# Shaping a nanobody against an aldolase

The target is an aldolase from Alphaproteobacteria.

Target sequence: MPNKKLSTTHEVNHALMTELEFKAVARRNKLLGYWLGDMMGLDEAAAEDYAIQVVYSDLEEPGDEDVIRKVMADIGENNLDVSEENIRQELDHLIRVARGQIEDESQ

Starting nanobody, numbered sequentially along the chain: EVQLVESGGGLVQAGGSLRLSCAASGSTSNIAIMGWYRQAPGKQRVVVASILNDGSTKYSNSVKGRFTISRDNAKNTVYLQMNSLKPEDTAVYYCWLLGRDDTFYWGQGTQVTVSS

Predicted starting complex, target first:
């Protein structure tokens, strides 16, 4: 907190919102992982491990293409009936859910 | 309940090297992912490098081949070796970690300035 290097209320608020968005994207990806893990029939521990791998897959480049590429490969390997369009729609839904969860946890 | 302490930042000439460290203390028993992100002035935060608990690593394209992330699991410490530094690497570098319990923790940041 004393070492944020931000000197104004605006700069502090900008940094907090950026942090919240990073948390929200990571949360969205974990939710997606649980959703797919359930379809794969994974038990609780395996679903958690899978969800962490989904979060991890999105940590290289901005945007969602890394996570989409990963889950589409997993869908194919597991013969799930889920299209890329379904995944993009689910990501749009889950980012709103994730933002709400992160905002509630921040209060 | 987890605290992250970054060190190793500073001013360096282009082409030089720096090594950042980030030590995690407190309730650190189930760390899943550790990493670094940076924020240049007026820009959004971008992930630089990350390391999973199995030792696998990822890097942004802008730093591949120049930066190396590593961790010491016994000390819950993550390192970023930064070589061949460029002026565009100038930023505040933040350590972060994700616990298996969905808890994110952030460091307070360390300034890296690369002069031409």
């Amino acid at each position: 907190m004393p070492n944020k290097k931000l000197s104004t209320t605006h700069e502090v608020n900008h940094a907090l919102m950026t942090e919240l968005e990073f948390k929200a994207v990571a949360r969205r990806n974990k939710l997606l992982g649980y959703w797919l893990g359930d379809m794969m029939g994974l038990d609780e521990a395996a679903a958690e491990d899978y969800a962490i791998q989904v979060v991890y897959s999105d940590l290289e480049e901005p945007g969602d293409e890394d996570v989409i590429r990963k889950v589409m490969a997993d869908i194919g390997e597991n013969n799930l009936d889920v299209s890329e369009e379904n995944i993009r729609q689910e990501l749009d839904h889950l980012i709103r859910v994730a933002r709400g969860q992160i905002e509630d946890e921040s209060q | 309940e987890v605290q992250l302490v970054e060190s190793g930042g500073g001013l360096v000439q282009a082409g030089g090297s720096l090594r950042l460290s980030c030590a995690a203390s407190g309730s650190t028993s189930n760390i899943a992912i550790m990493g670094w992100y940076r924020q240049a002035p007026g820009k959004q935060r971008v992930v630089v490098a990350s390391i999973l608990n199995d030792g696998s690593t990822k890097y942004s394209n802008s730093v591949k081949g120049r930066f190396t992330i590593s961790r010491d699991n016994a000390k819950n410490t993550v390192y970023l070796q930064m070589n061949s530094l460029k002026p565009e690497d100038t930023a505040v570098y933040y350590c972060w970690l994700l616990g298996r319990d969905d808890t994110f923790y952030w460091g307070q940041g360390t300034q890296v300035t690369v002069s031409s």

All structures and effects on binding described here are computed by a prediction model rather than measured.

## CDR1 and CDR2

What does I33V + L52D do to the starting design, our first template? Computed binding goes down sharply. The binder's Ile33 lies against the target's Ile52, Tyr56 and Leu59, and its Leu52 also touches Tyr56. The variant has no reliable pose. Shrinking one side chain and charging the other probably weakens this hydrophobic contact, though their effects cannot be separated.

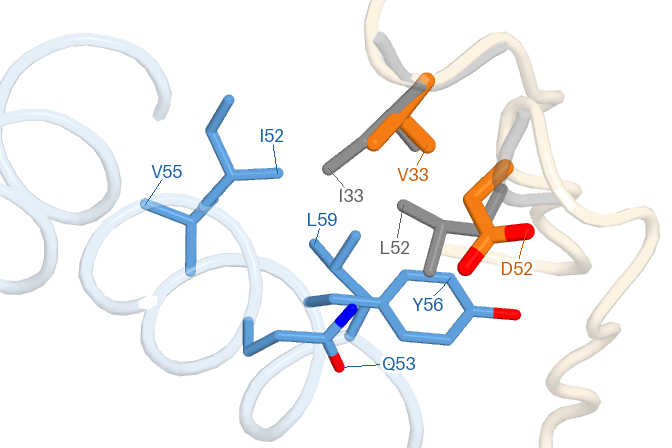
I33V + L52D laid onto the earlier pose near target Ile52, Tyr56 and Leu59, with old side chains gray, new ones orange and target residues blue. In every panel, a dashed line is a polar contact in that particular model; the text follows the consensus of the predictions, so the two can differ.

How about I51V in CDR2? Predicted affinity is essentially unchanged, and the template stays. Both side chains only graze the target's Tyr56, so there is seemingly little to lose.

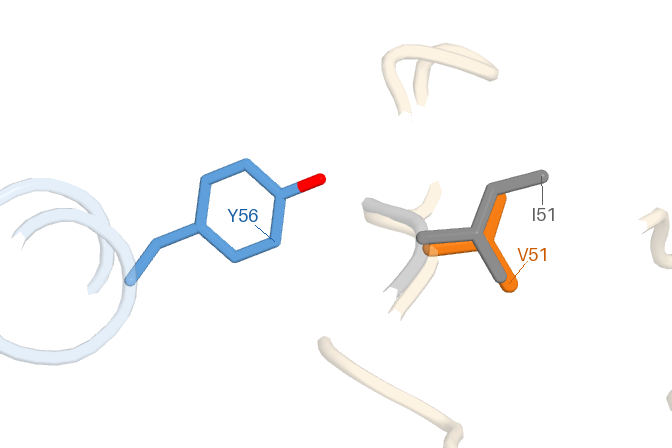
I51V beside target Tyr56.

And I33A on its own? It is predicted to impair binding severely, leaving the model unsure where the nanobody sits. Alanine is probably too short to span the target's Ile52, Tyr56 and Leu59 as isoleucine does.

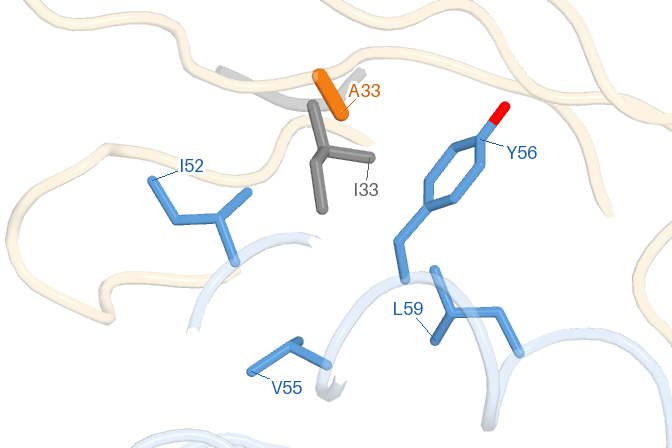
I33A with target Ile52, Val55, Tyr56 and Leu59.

## CDR3 and the target's basic helix

What happens with T103D + F104Q? The modelled interface improves greatly, and this becomes the template. The binder's Phe104 rests on the target's Phe22, Lys23 and Ala26, whereas Gln104 lies along Lys23 and hydrogen-bonds to its backbone. Thr103 has no steady contact, and Asp103 lands near the target's like-charged Glu105. Polar residues may suit this positively charged helix, but the contacts hardly explain so large a gain, and neither replacement can be credited alone.

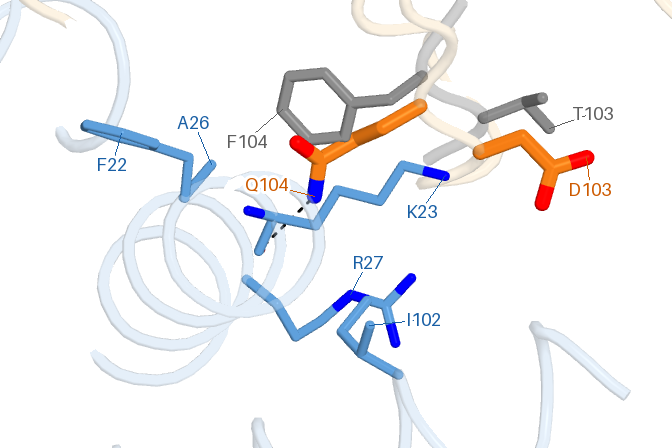
T103D + F104Q near target Phe22, Lys23, Ala26 and Arg27.

Does D102E make a difference? Predicted affinity is higher, so Glu102 joins the template. The binder's Asp102 has a salt bridge to the target's Lys30 and a backbone hydrogen bond to Arg27. Glutamate forms salt bridges with both and packs against Lys23, Ala26, Arg27 and Lys30, presumably thanks to its extra methylene. The pose shifts too, letting the binder's Ser50 hydrogen-bond to the target's Tyr56.

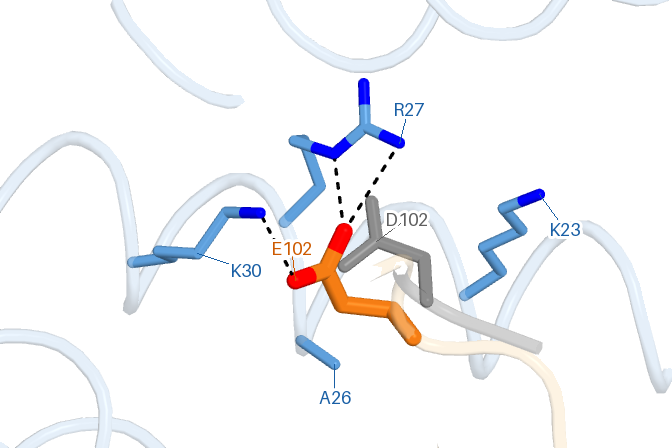
D102E with target Lys23, Ala26, Arg27 and Lys30, the old binder laid onto the new pose.

## Positions 100 and 53

What comes of R100M in CDR3? Computed binding holds about level, and the replacement is not kept. Methionine gives up arginine's salt bridge to the target's Glu48 but packs on Glu48 and Ile52, while the backbone hydrogen bond to Lys30 survives. The trade appears to be even.

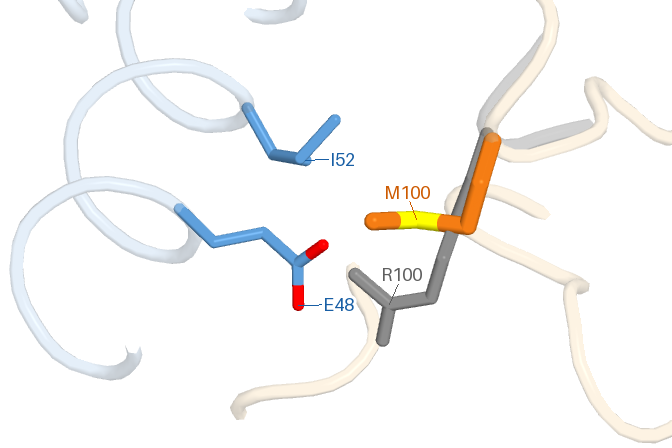
R100M beside target Glu48 and Ile52.

What about N53R in CDR2? Predicted affinity barely moves, leaving the template as it is. In this pose neither asparagine nor arginine keeps a steady hold on the target.

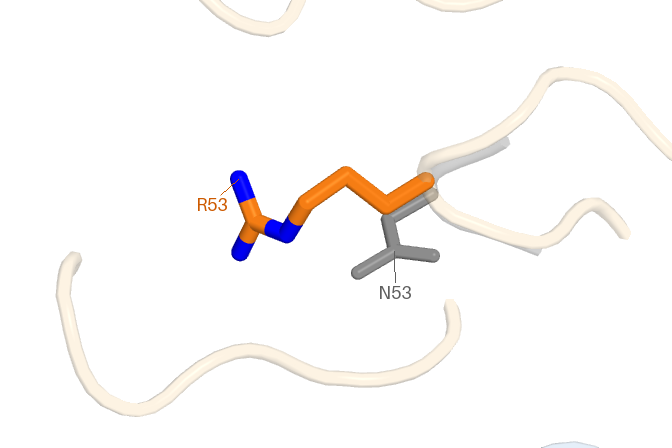
N53R, with no target residue close enough to draw.

## The loops facing the target's Tyr56 and Lys23

How does K58R + D103E + Q104I fare? The modelled interface deteriorates badly, with no dependable pose. In the template, the binder's Lys58 packs on and hydrogen-bonds to the target's Tyr56, Asp103 pairs with Lys23, and Gln104 touches Phe22. Two replacements preserve charge, so side-chain shape may matter, but any of the three could be responsible.

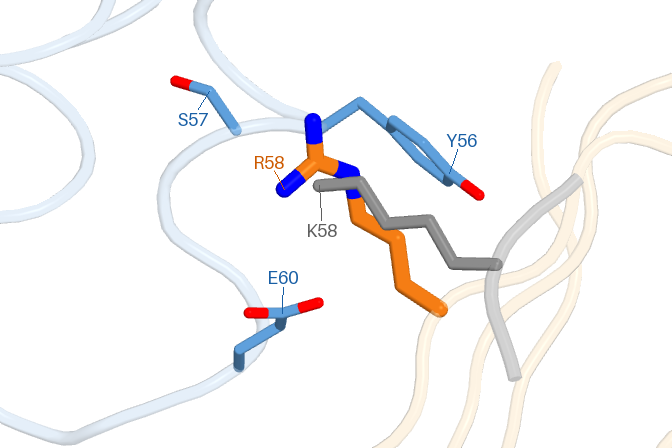
K58R near target Tyr56, Ser57 and Glu60.

What follows from S50T + E102D? Computed binding goes down steeply as the pose moves. The binder's Thr50 keeps a backbone hydrogen bond to the target's Tyr56 and touches Leu59, but loses serine's other Tyr56 contacts. Asp102 retains the salt bridge to Arg27 but loses the one to Lys30, along with most of glutamate's packing. This fits the earlier preference for the longer acid, although Thr50 may share the blame.

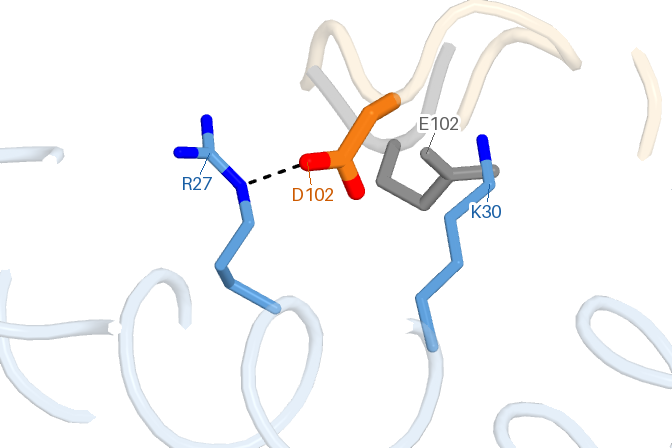
E102D with target Arg27 and Lys30, the old binder laid onto the new pose.

Where does I33V + S50R + E102R lead? Predicted affinity is far lower, and no convincing pose emerges. Arg102 would put a positive charge where glutamate pairs with the target's Arg27 and Lys30, making repulsion a likely factor. Meanwhile, valine trims the binder's contact with the target's Tyr56 and Leu59, and Arg50 brings bulk where a small serine fits against Tyr56.

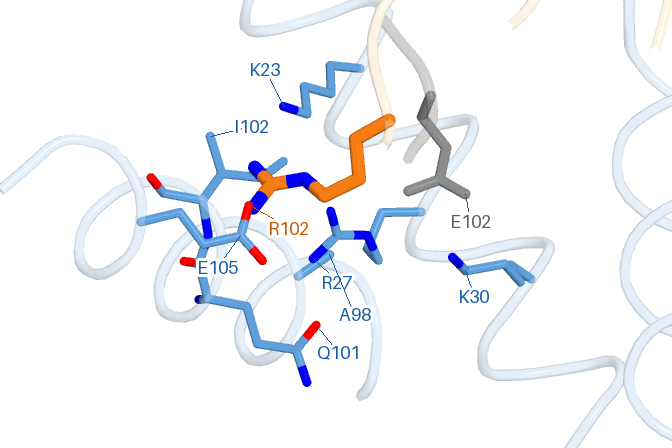
E102R laid onto the earlier pose near target Lys23, Arg27 and Lys30.

What is the effect of I33F + L98E + D101R? The combination is predicted to impair binding heavily. The binder's Phe33 adds the target's Ile52 and Val55 to isoleucine's contacts. Glu98 leaves the target's Phe22, where leucine packs, for a salt bridge with Lys30, and position 101 swaps its backbone hydrogen bond to Arg27 for ones to Lys30 and Glu48. The nanobody shifts, and its Ser50 loses its hydrogen bonds to Tyr56. The new contacts apparently fail to make up for those displaced.

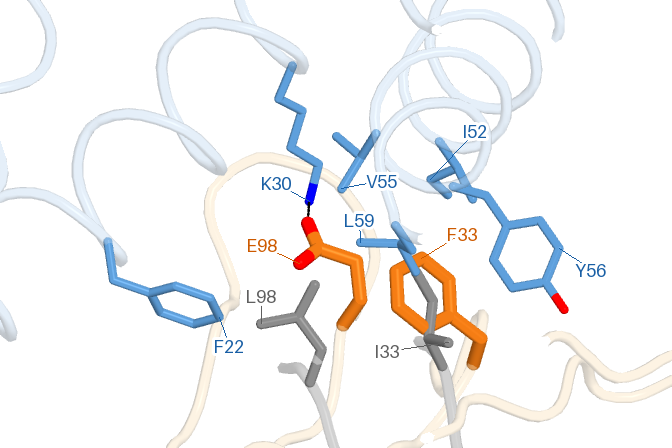
I33F + L98E among target Phe22, Lys30, Ile52, Val55, Tyr56 and Leu59.

And S56T + D103P? Computed binding goes down, so the template stands. The binder's Thr56 gains a backbone hydrogen bond to the target's Tyr56, which serine only brushes. Proline, however, drops the salt bridge to Lys23, and in the shifted pose the binder's Glu102 and Gln104 lose packing on that helix. The CDR3 losses plausibly outweigh the gain.

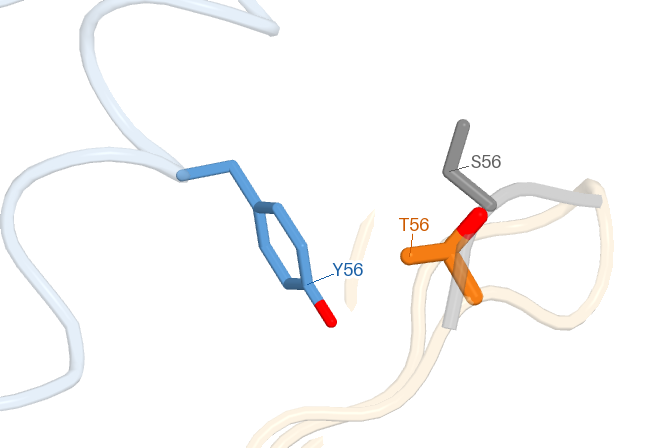
S56T beside target Tyr56.

## CDR2 and CDR3 along the target's Glu48 to Tyr56 stretch

What does N53R + K58F + R100M bring? The modelled interface improves, and all three enter the template. In a shifted pose, the binder's Arg53 now forms salt bridges with the target's Glu48 and Asp49 and packs on Ile52. Met100 again trades its Glu48 salt bridge for packing, and Phe58 lies against Tyr56 without lysine's hydrogen bonds. Since N53R and R100M are each neutral alone, the gain probably comes from Phe58 or from the combination, with Arg53 taking over the acidic partner that Arg100 releases.

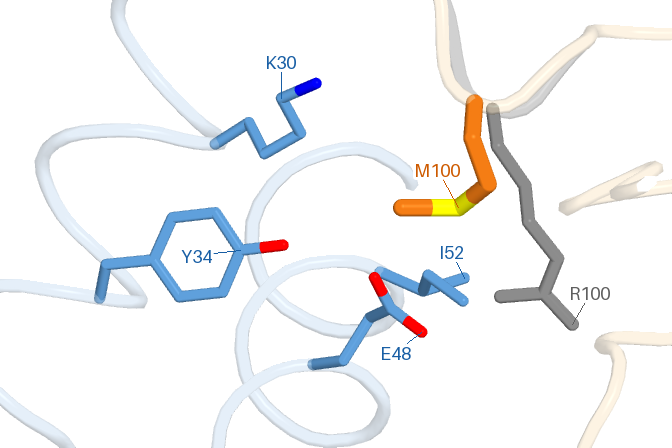
R100M with target Lys30, Tyr34, Glu48 and Ile52.

How does the design respond to R53N + D103T + Q104F? Predicted affinity is much lower, and the pose becomes uncertain. Restoring these starting residues removes the charges that pair with the target's Glu48, Asp49 and Lys23, and changes the side chain touching Phe22. The result agrees with the earlier gain at 103 and 104 without isolating any position.

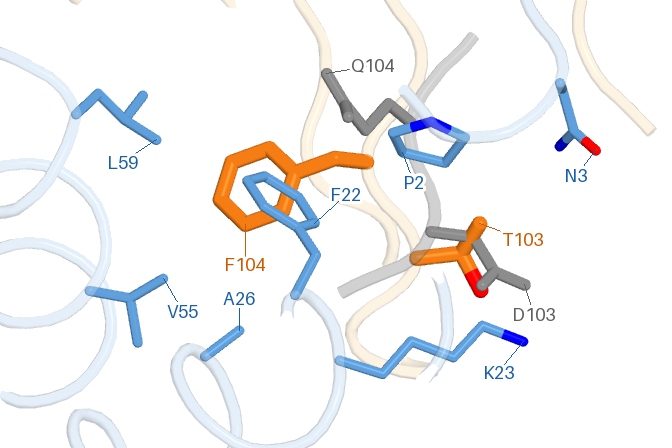
D103T + Q104F near target Phe22, Lys23 and Ala26.

What about F58H + L98R + D103N? The modelled interface deteriorates drastically, and the nanobody cannot be placed with confidence. Histidine offers the target's Tyr56 a smaller, more polar ring, arginine puts a charge where leucine meets Phe22, and asparagine cannot form a salt bridge with Lys23. Each could contribute.

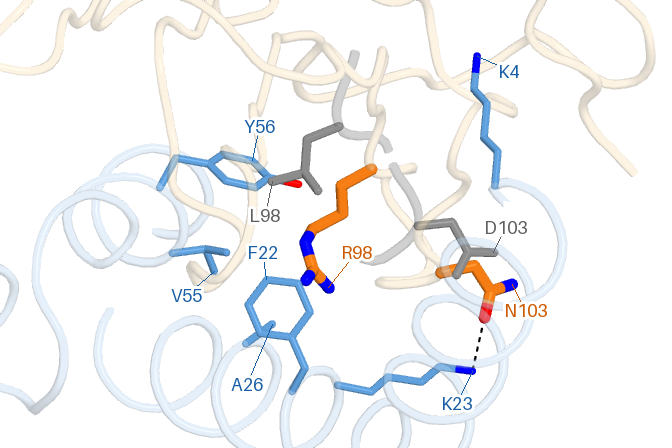
L98R + D103N near target Phe22, Lys23 and Ala26.

What does F58K do by itself? It is predicted to impair binding, so Phe58 stays. Lysine still packs on the target's Tyr56 and adds a backbone hydrogen bond, but the binder's Arg53 loses its contact with Ile52, and its Asp54 no longer packs on Asp49. This single replacement shows that the model prefers phenylalanine in this setting, perhaps because the ring helps seat CDR2.

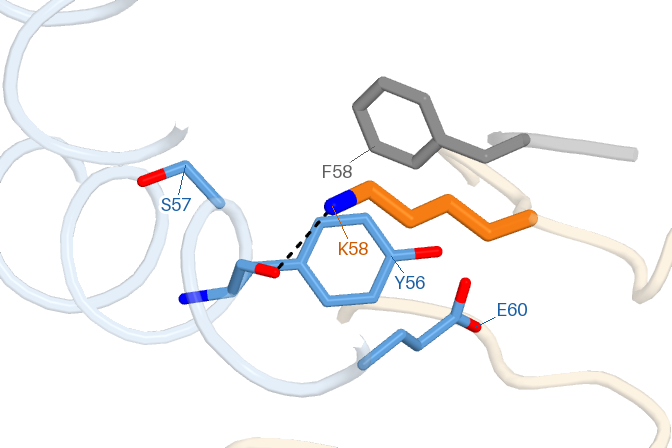
F58K near target Tyr56, Ser57 and Glu60.

## What the target wants

The best design carries N53R + K58F + R100M + D102E + T103D + F104Q. Its predicted affinity is far higher than the starting design's, and its modelled interface is confident.

Final sequence: EVQLVESGGGLVQAGGSLRLSCAASGSTSNIAIMGWYRQAPGKQRVVVASILRDGSTFYSNSVKGRFTISRDNAKNTVYLQMNSLKPEDTAVYYCWLLGMDEDQYWGQGTQVTVSS

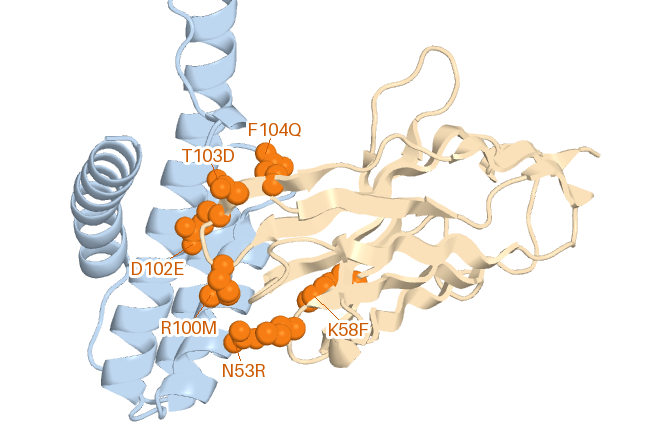
The whole final complex, with the target pale blue, the binder pale orange and side chains that differ from the start as orange spheres.

The predictions favor hydrophobic cover for the target's Ile52 and Tyr56, supplied by the binder's Ile33, Leu52 and Phe58, with a small Ser50 alongside. The binder's Trp96 covers the target's Leu59, while Leu98 and Gln104 meet Phe22.

They also favor complementary charges on both sides. The target's Lys23, Arg27 and Lys30 suit an acidic CDR3, with the longer glutamate at 102 and aspartate at 103. Its Glu48 and Asp49 pair with the binder's Arg53, introduced together with Phe58 and Met100.

The clearest things to avoid are alanine at binder position 33 and, in this setting, lysine at 58. Charge at 52 or 98, arginine at 50 or 102, and removal of the acid at 103 all accompany lower computed binding, though only in combinations, so those warnings are less certain.